Single edits to a minibinder against a bacterial nucleoside 2-deoxyribosyltransferase

The target was a bacterial nucleoside 2-deoxyribosyltransferase.

Target sequence: MSRARYVEAPEEYTGPGPAIFLAGGIQECPDWQAEASAALADLDAVVLNPRRAAFPAHDPQAEEQQVAWESCHLHRATVVLFWFAASPSHQPIALYELGMMAAGAKPLAVGAEPGYARRNNVICQLQHARPALTVRTSLAETIADVRKVLA

Starting binder sequence: MRRRRRREDLSDEDEDEVEDFLFKFGFDFAQNKDDDFSEEFFRPARNLFRYFLPDDEFRQFELHEKRFLKQ

Predicted complex (target, then binder):
Amino acid sequence: MSRARYVEAPEEYTGPGPAIFLAGGIQECPDWQAEASAALADLDAVVLNPRRAAFPAHDPQAEEQQVAWESCHLHRATVVLFWFAASPSHQPIALYELGMMAAGAKPLAVGAEPGYARRNNVICQLQHARPALTVRTSLAETIADVRKVLA
Amino acid sequence: MRRRRRREDLSDEDEDEVEDFLFKFGFDFAQNKDDDFSEEFFRPARNLFRYFLPDDEFRQFELHEKRFLKQ
């Protein structure tokens, strides 16, 4: 059976698709990216994970390199999974990125925990920007939407 | 720990408004990034984000915007 390839920042991926980008909260958020990667491991696809096991926090160039990696791989992704975990952070950069991606045609799977502070905002704005898209309440349902996109 | 400038001075309603606007800004920016008019439209929004976002999040926003313009 095929198995998903896994690419974690800062490794560049230029190989074949389909590619799944895991977008959403990292700092002060549960490692939902690991859960999603494991749940997608059976697919013949590459999982692009911006969450690094070890981020070099003292390297002043690391942040710019990370943003460059994220921008490049968001562009290359076949589908972007957005997950908004309940967190002290409201994940403002993820909201900005979701708006940018919603303006385009790239397939999205979007979910937000009931306890995520901006959940209703995400739902209301996507009703206008992507009316066919359902914002899920669980990560599992959001992952299922990725599978439907790639089926 | 990261320093959080200005969040201590904000009401919950102000923070919600900025965060709602981040989605809308991203959407409008992606649709209009090549227009000269888009710069005049987006400059006031960037000033708003500079005021309301913590320094580290505003820096991340600037890096993402710059990278998006290169594409």

All structures and binding effects described here were predicted by computation, not measured in a laboratory.

The first trial, Q60R, changed the binder's Gln60, which lay in helix 3 against the target's Ile93. Predicted binding was essentially unchanged, and the starting design remained the current lead. Arginine kept the Ile93 contact, touched the target's Glu63 and formed a salt bridge with its Glu70, but pairing these charges brought no evident gain.

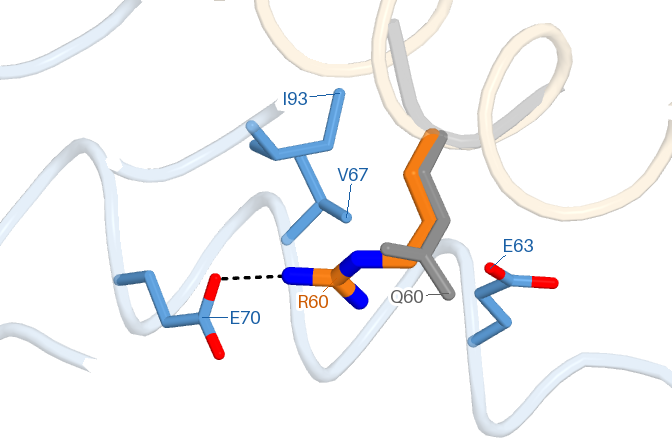
Q60R with target residues Glu63, Val67, Glu70 and Ile93, showing the old side chain in gray, the new one in orange and the target's residues in blue. The close-ups each come from a single predicted structure, whose polar contacts are dashed; the text counts only contacts that most of the models share.

Trial 2, F23V, replaced the binder's Phe23, a helix 1 residue resting on the target's Leu98, Gly99, Gln125 and Leu126. The variant came out far behind in the prediction and was dropped. No reliable bound arrangement was found. Valine, short and branched near the backbone, probably could not reach across this largely nonpolar patch.

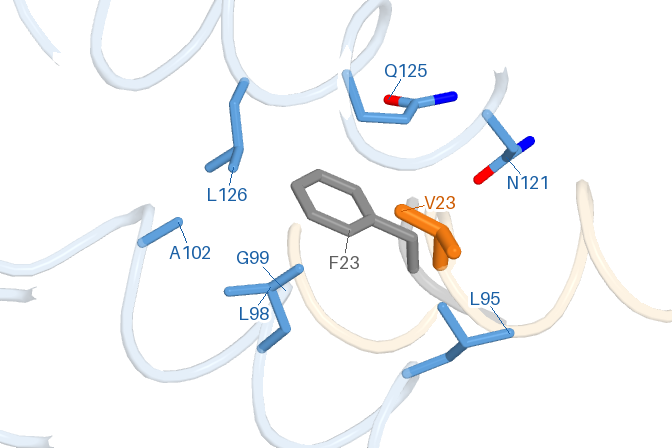
F23V near the target's Leu98, Gly99, Gln125 and Leu126.

In trial 3, Q60L exchanged the binder's glutamine beside target Ile93 for a nonpolar residue. It finished level with the current lead in the prediction and was not kept. Leucine also touched Ile93, while the binder's Lys24 lost contact with target Gln125. Position 60 appeared tolerant of polar, charged and nonpolar side chains alike.

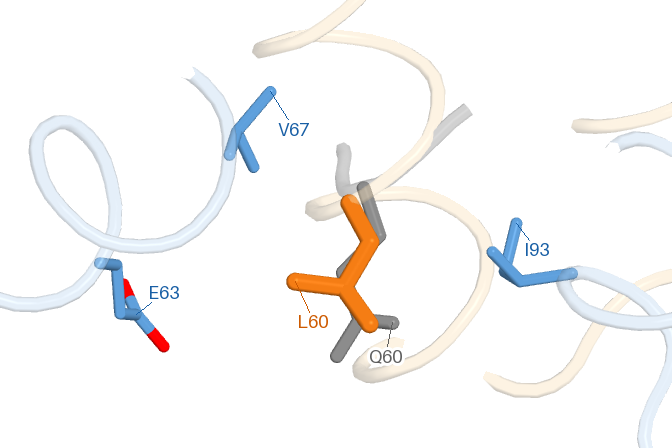
Q60L with the target's Glu63, Val67 and Ile93.

Trial 4 introduced F25K in helix 1, where the binder's Phe25 leaned against target Tyr96. The edit was predicted to weaken binding greatly and was discarded. The binder could not be placed with confidence, plausibly because a charged, flexible chain was a poor substitute for a ring against tyrosine.

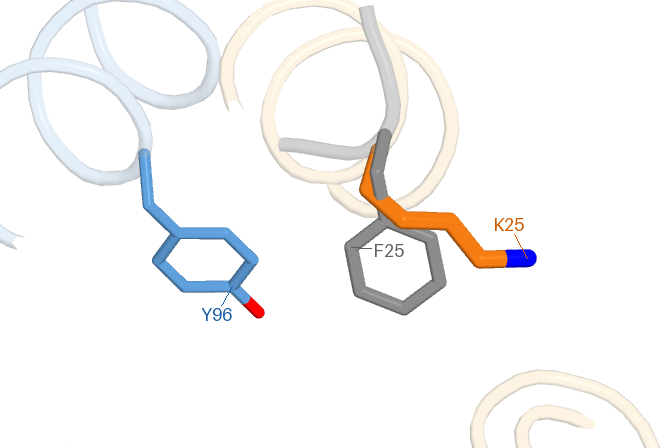
F25K beside the target's Tyr96.

Trial 5, D20E, lengthened the binder's Asp20 in helix 1, which made a salt bridge with target Arg118, a hydrogen bond with Asn121 and a backbone hydrogen bond with Gln125. The prediction barely moved, so the current lead stood. Glutamate kept the backbone bond and touched Asn121 but lost the other polar links. The binder's Leu22 gained contact with target Tyr96, which may have offset the loss.

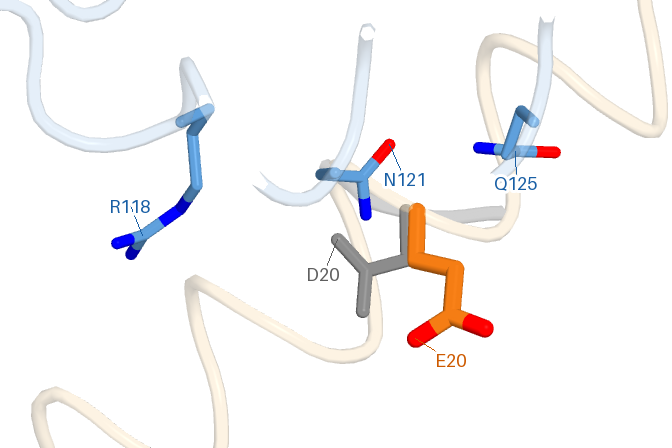
D20E with the target's Arg118, Asn121 and Gln125.

Trial 6, F25A, reduced the binder's ring against target Tyr96 to a methyl group. This variant was expected to be a weaker binder and was set aside. Alanine still touched Tyr96, though presumably over much less surface, and the binder's Lys24 lost contact with target Gln125.

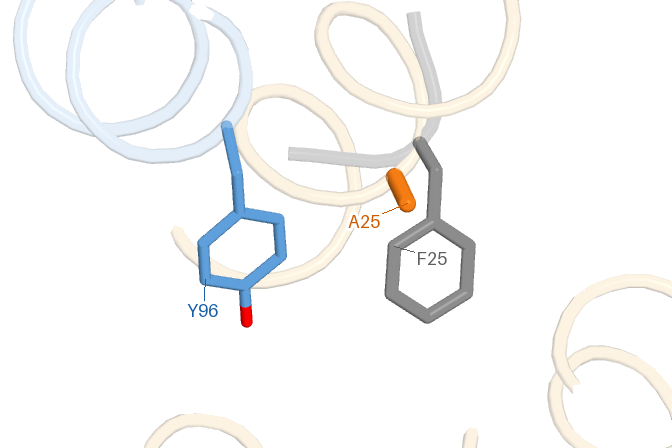
F25A beside the target's Tyr96.

In trial 7, F23K placed a lysine where the binder's phenylalanine met the target's Leu98, Gly99, Gln125 and Leu126. It fell far behind in the prediction and was rejected. No dependable complex emerged. Lysine had the length, but burying its charge among leucines was probably costly.

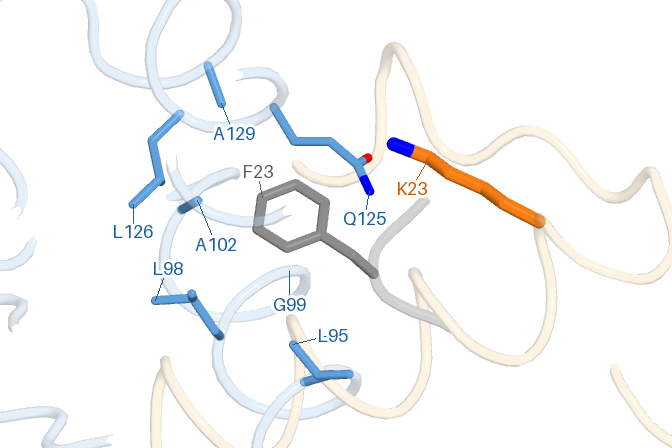
F23K laid onto the earlier design's pose, with the target's Leu98, Gly99, Gln125 and Leu126.

Trial 8, L22I, altered the binder's Leu22 in helix 1, which touched target Pro92. The edit was predicted to strengthen binding, and the variant became the current lead. Isoleucine retained Pro92 and also reached the target's Leu95 and Tyr96, suggesting that its branching suited this nonpolar surface. Elsewhere, the binder's His64 traded contact with target Val67 for a hydrogen bond to Tyr96, and its Lys66 formed a salt bridge with target Glu64.

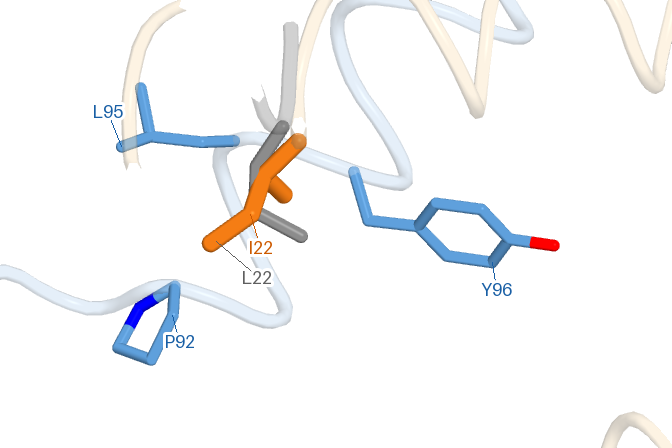
L22I with the target's Pro92, Leu95 and Tyr96.

Trial 9, F25G, removed the binder side chain that lay against target Tyr96. The variant was expected to be a much weaker binder than the current lead and was abandoned. Its placement on the target was uncertain. Glycine offered no ring for Tyr96 and may also have loosened helix 1.

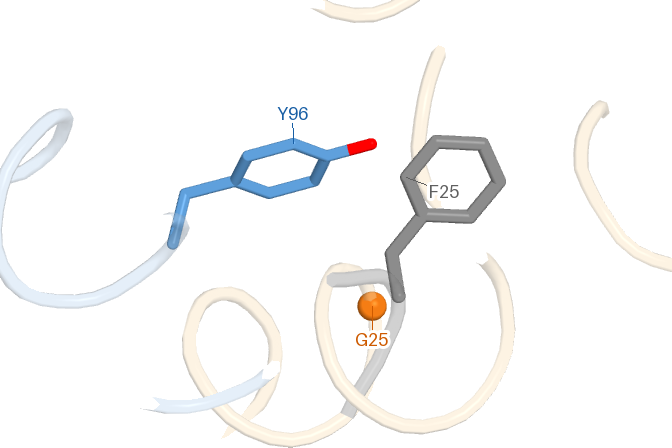
F25G beside the target's Tyr96.

Trial 10 tested L63R in helix 3, where the binder's Leu63 rested on the target's Glu63, Glu64 and Val67. It came out far behind in the prediction and was not adopted. Arginine lost the Glu64 contact, and the salt bridges from binder Arg59 to target Glu63 and from binder Lys66 to target Glu64 disappeared, although the binder's Asp16 and Asp20 gained links to target Arg118. Another positive charge may have crowded a helix face already rich in them.

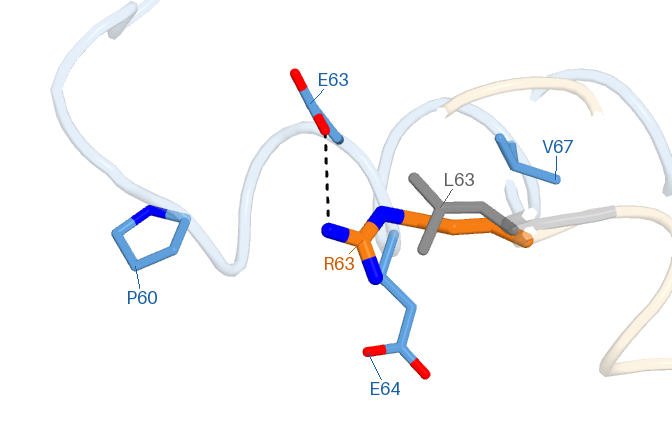
L63R with the target's Pro60, Glu63, Glu64 and Val67.

In trial 11, F23H substituted histidine for the binder's ring on the target's Leu98, Gly99, Gln125 and Leu126. Predicted binding weakened sharply, and the edit was dropped. The model found no convincing way to dock the variant. Histidine's polarity probably suited the patch poorly, despite its flat ring.

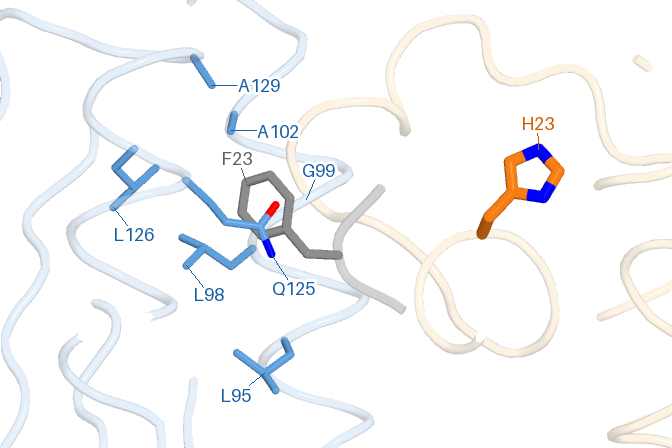
F23H laid onto the earlier design's pose, with the target's Leu98, Gly99, Gln125 and Leu126.

Trial 12, F23M, put methionine in place of the same binder phenylalanine on the target's Leu98, Gly99, Gln125 and Leu126. It came out ahead in the prediction, making L22I/F23M the current lead. Methionine gave up Gly99, kept the other contacts and reached target Leu95, which the binder's Glu19 no longer touched. The binder's Asp20 gained a backbone hydrogen bond with Gln125. Taken with valine, lysine and histidine, this suggested that the site needed reach and nonpolar character but not a ring.

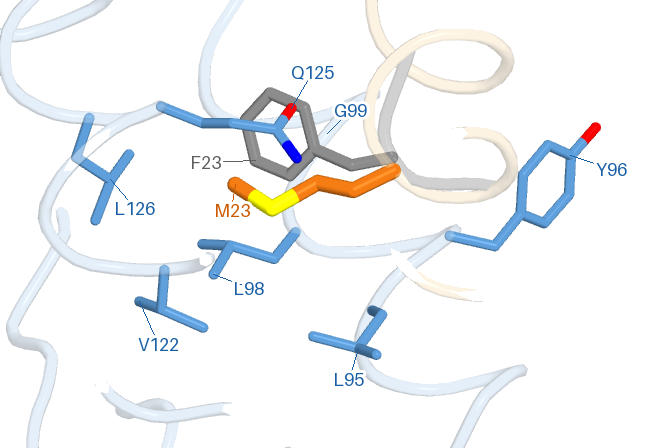
F23M with the target's Leu95, Leu98, Gly99, Gln125 and Leu126.

Trial 13, F25M, made the same substitution at the binder's Phe25, next to target Tyr96. This variant was expected to be a far weaker binder and was discarded. Methionine only grazed Tyr96, and amid other shifts the binder's Phe29 and Glu57 lost contact with the target's Met100 and Ile93, respectively. A flexible chain apparently could not stand in for the flat ring.

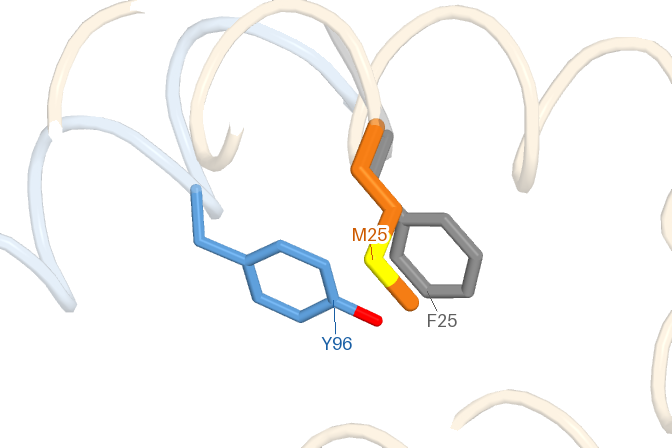
F25M beside the target's Tyr96.

Trial 14 applied L63R to the new current lead, in which the binder's Leu63 still touched the target's Glu63, Glu64 and Val67. It came out behind in the prediction, by less than before, and was not retained. Arginine now kept those contacts and formed salt bridges with both glutamates, while the binder's His64 lost its hydrogen bond to target Tyr96. Across both trials, leucine's compact nonpolar fit seemed worth more than an added charge.

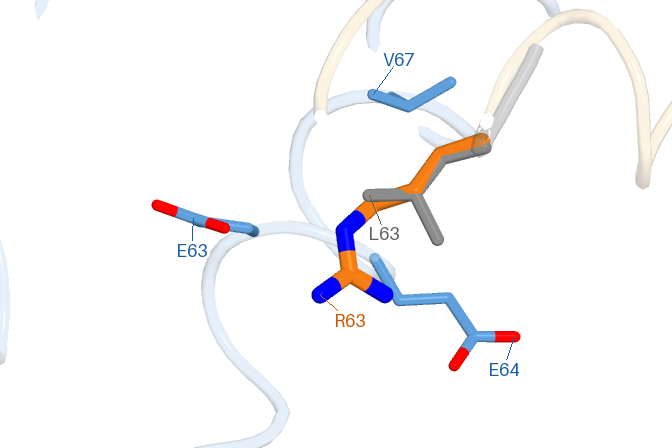
L63R with the target's Glu63, Glu64 and Val67.

In trial 15, F25I placed a branched residue at the binder position facing target Tyr96. The edit was predicted to weaken binding severely and was rejected. Isoleucine scarcely reached Tyr96, and binder Phe29 again left target Met100. The binder's His64 shifted its hydrogen bonding from Tyr96 to the target's Glu70 and Glu97. Every replacement at position 25 pointed to a need for the ring, although the contacts did not explain why alanine cost least.

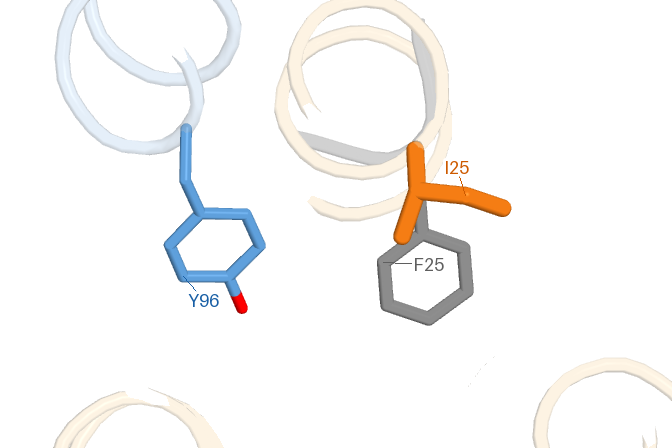
F25I beside the target's Tyr96.

Trial 16, R3K, changed the binder's Arg3, an N-terminal loop residue with no lasting target contact. Predicted binding stayed about the same, and the current lead was retained. Lysine likewise made no steady contact and preserved the charge, so little change was unsurprising.

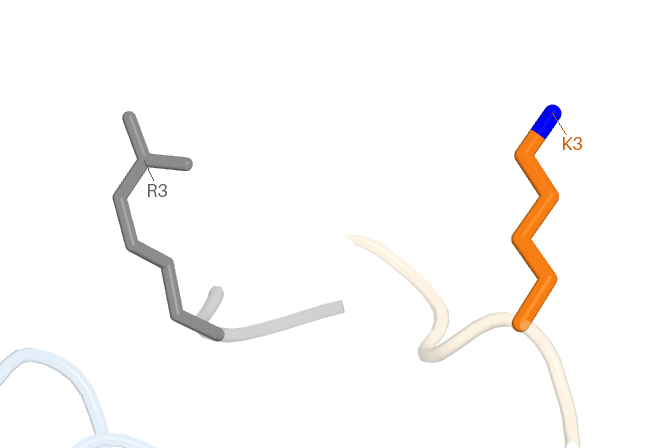
R3K with the old binder laid onto the new pose and no target residue close enough to be drawn.

Trial 17, D16N, neutralized the binder's Asp16 in helix 1, which lay against target Arg118 and formed a salt bridge with it. The variant drew level in the prediction and was not carried forward. Asparagine stayed against Arg118 and hydrogen-bonded to it, suggesting that a neutral polar partner sufficed.

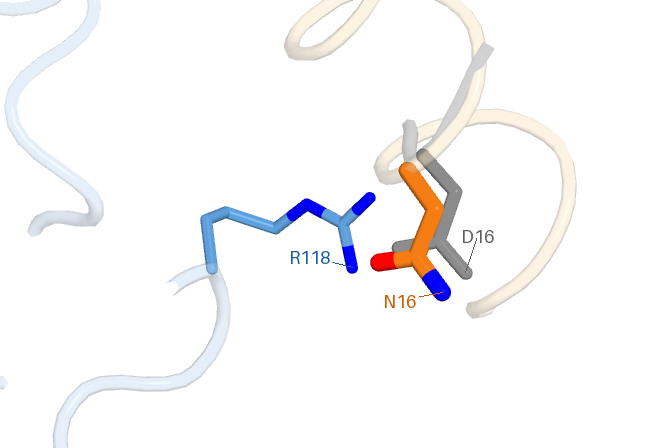
D16N beside the target's Arg118.

In trial 18, F27I replaced the binder's Phe27 in helix 1, which covered the target's Gly99, Ala102, Ala103 and Ala129. The edit had no clear effect on predicted binding, and the current lead stood. Isoleucine touched only Gly99, so the alanine contacts may have contributed little.

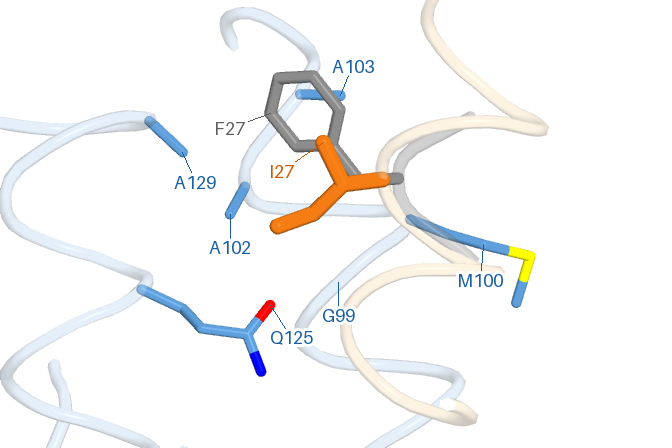
F27I with the target's Gly99, Ala102, Ala103 and Ala129.

Trial 19, E65T, changed the binder's Glu65, a helix 3 residue without a steady target contact. The variant was expected to be a stronger binder and became the current lead. Threonine formed a hydrogen bond with target Tyr96, while the binder's His64 lost its own. The binder's Met23 also reached target Val122, and its Lys24 exchanged packing against target Gln125 for a backbone hydrogen bond. A short, neutral hydroxyl side chain probably suited the edge of Tyr96 better than a long acidic one.

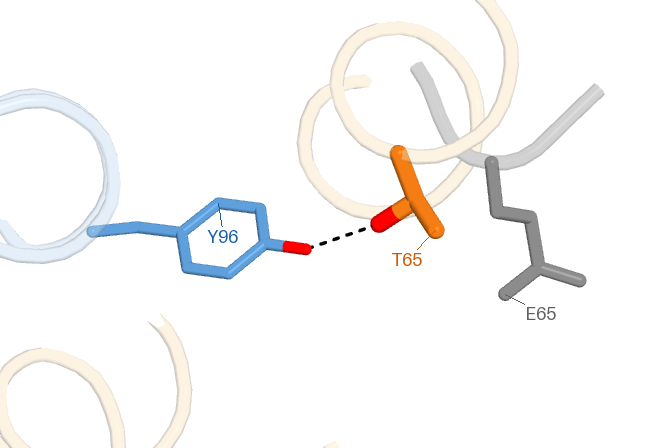
E65T beside the target's Tyr96.

The best design overall carried L22I/F23M/E65T. It came out far ahead of the starting design in the prediction, with a confidently modelled interface.

Final binder sequence: MRRRRRREDLSDEDEDEVEDFIMKFGFDFAQNKDDDFSEEFFRPARNLFRYFLPDDEFRQFELHTKRFLKQ

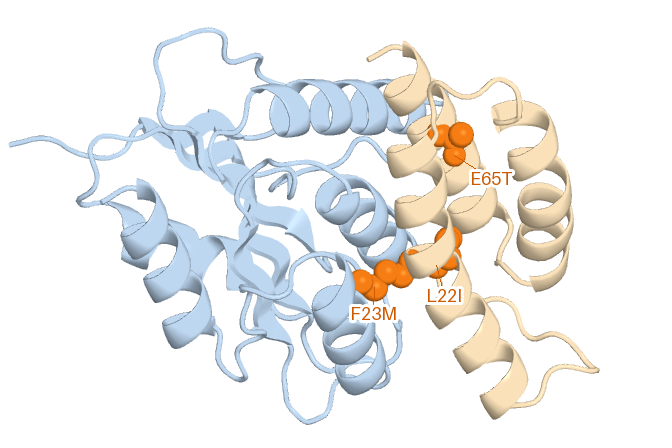
The whole final complex, with the target in pale blue, the binder in pale orange and the side chains that differ from the start as orange spheres.

The predictions favored a binder that enclosed the target's Tyr96 and filled the nonpolar surface beside it. On binder helix 1, this meant isoleucine at position 22 against target Pro92 and Tyr96, phenylalanine at 25 against Tyr96, and a long nonpolar residue at 23, preferably methionine, among the target's Leu95, Leu98, Val122, Gln125 and Leu126. On helix 3, they favored leucine at 63 against target Val67 and its neighboring glutamates, and threonine at 65 as a hydrogen-bonding partner for Tyr96. Binder positions 3, 16, 20, 27 and 60 tolerated the substitutions tried, and new salt bridges alone gave no predicted advantage. The predictions argued against short, polar or charged residues at binder position 23, loss of the ring at 25, and arginine at 63.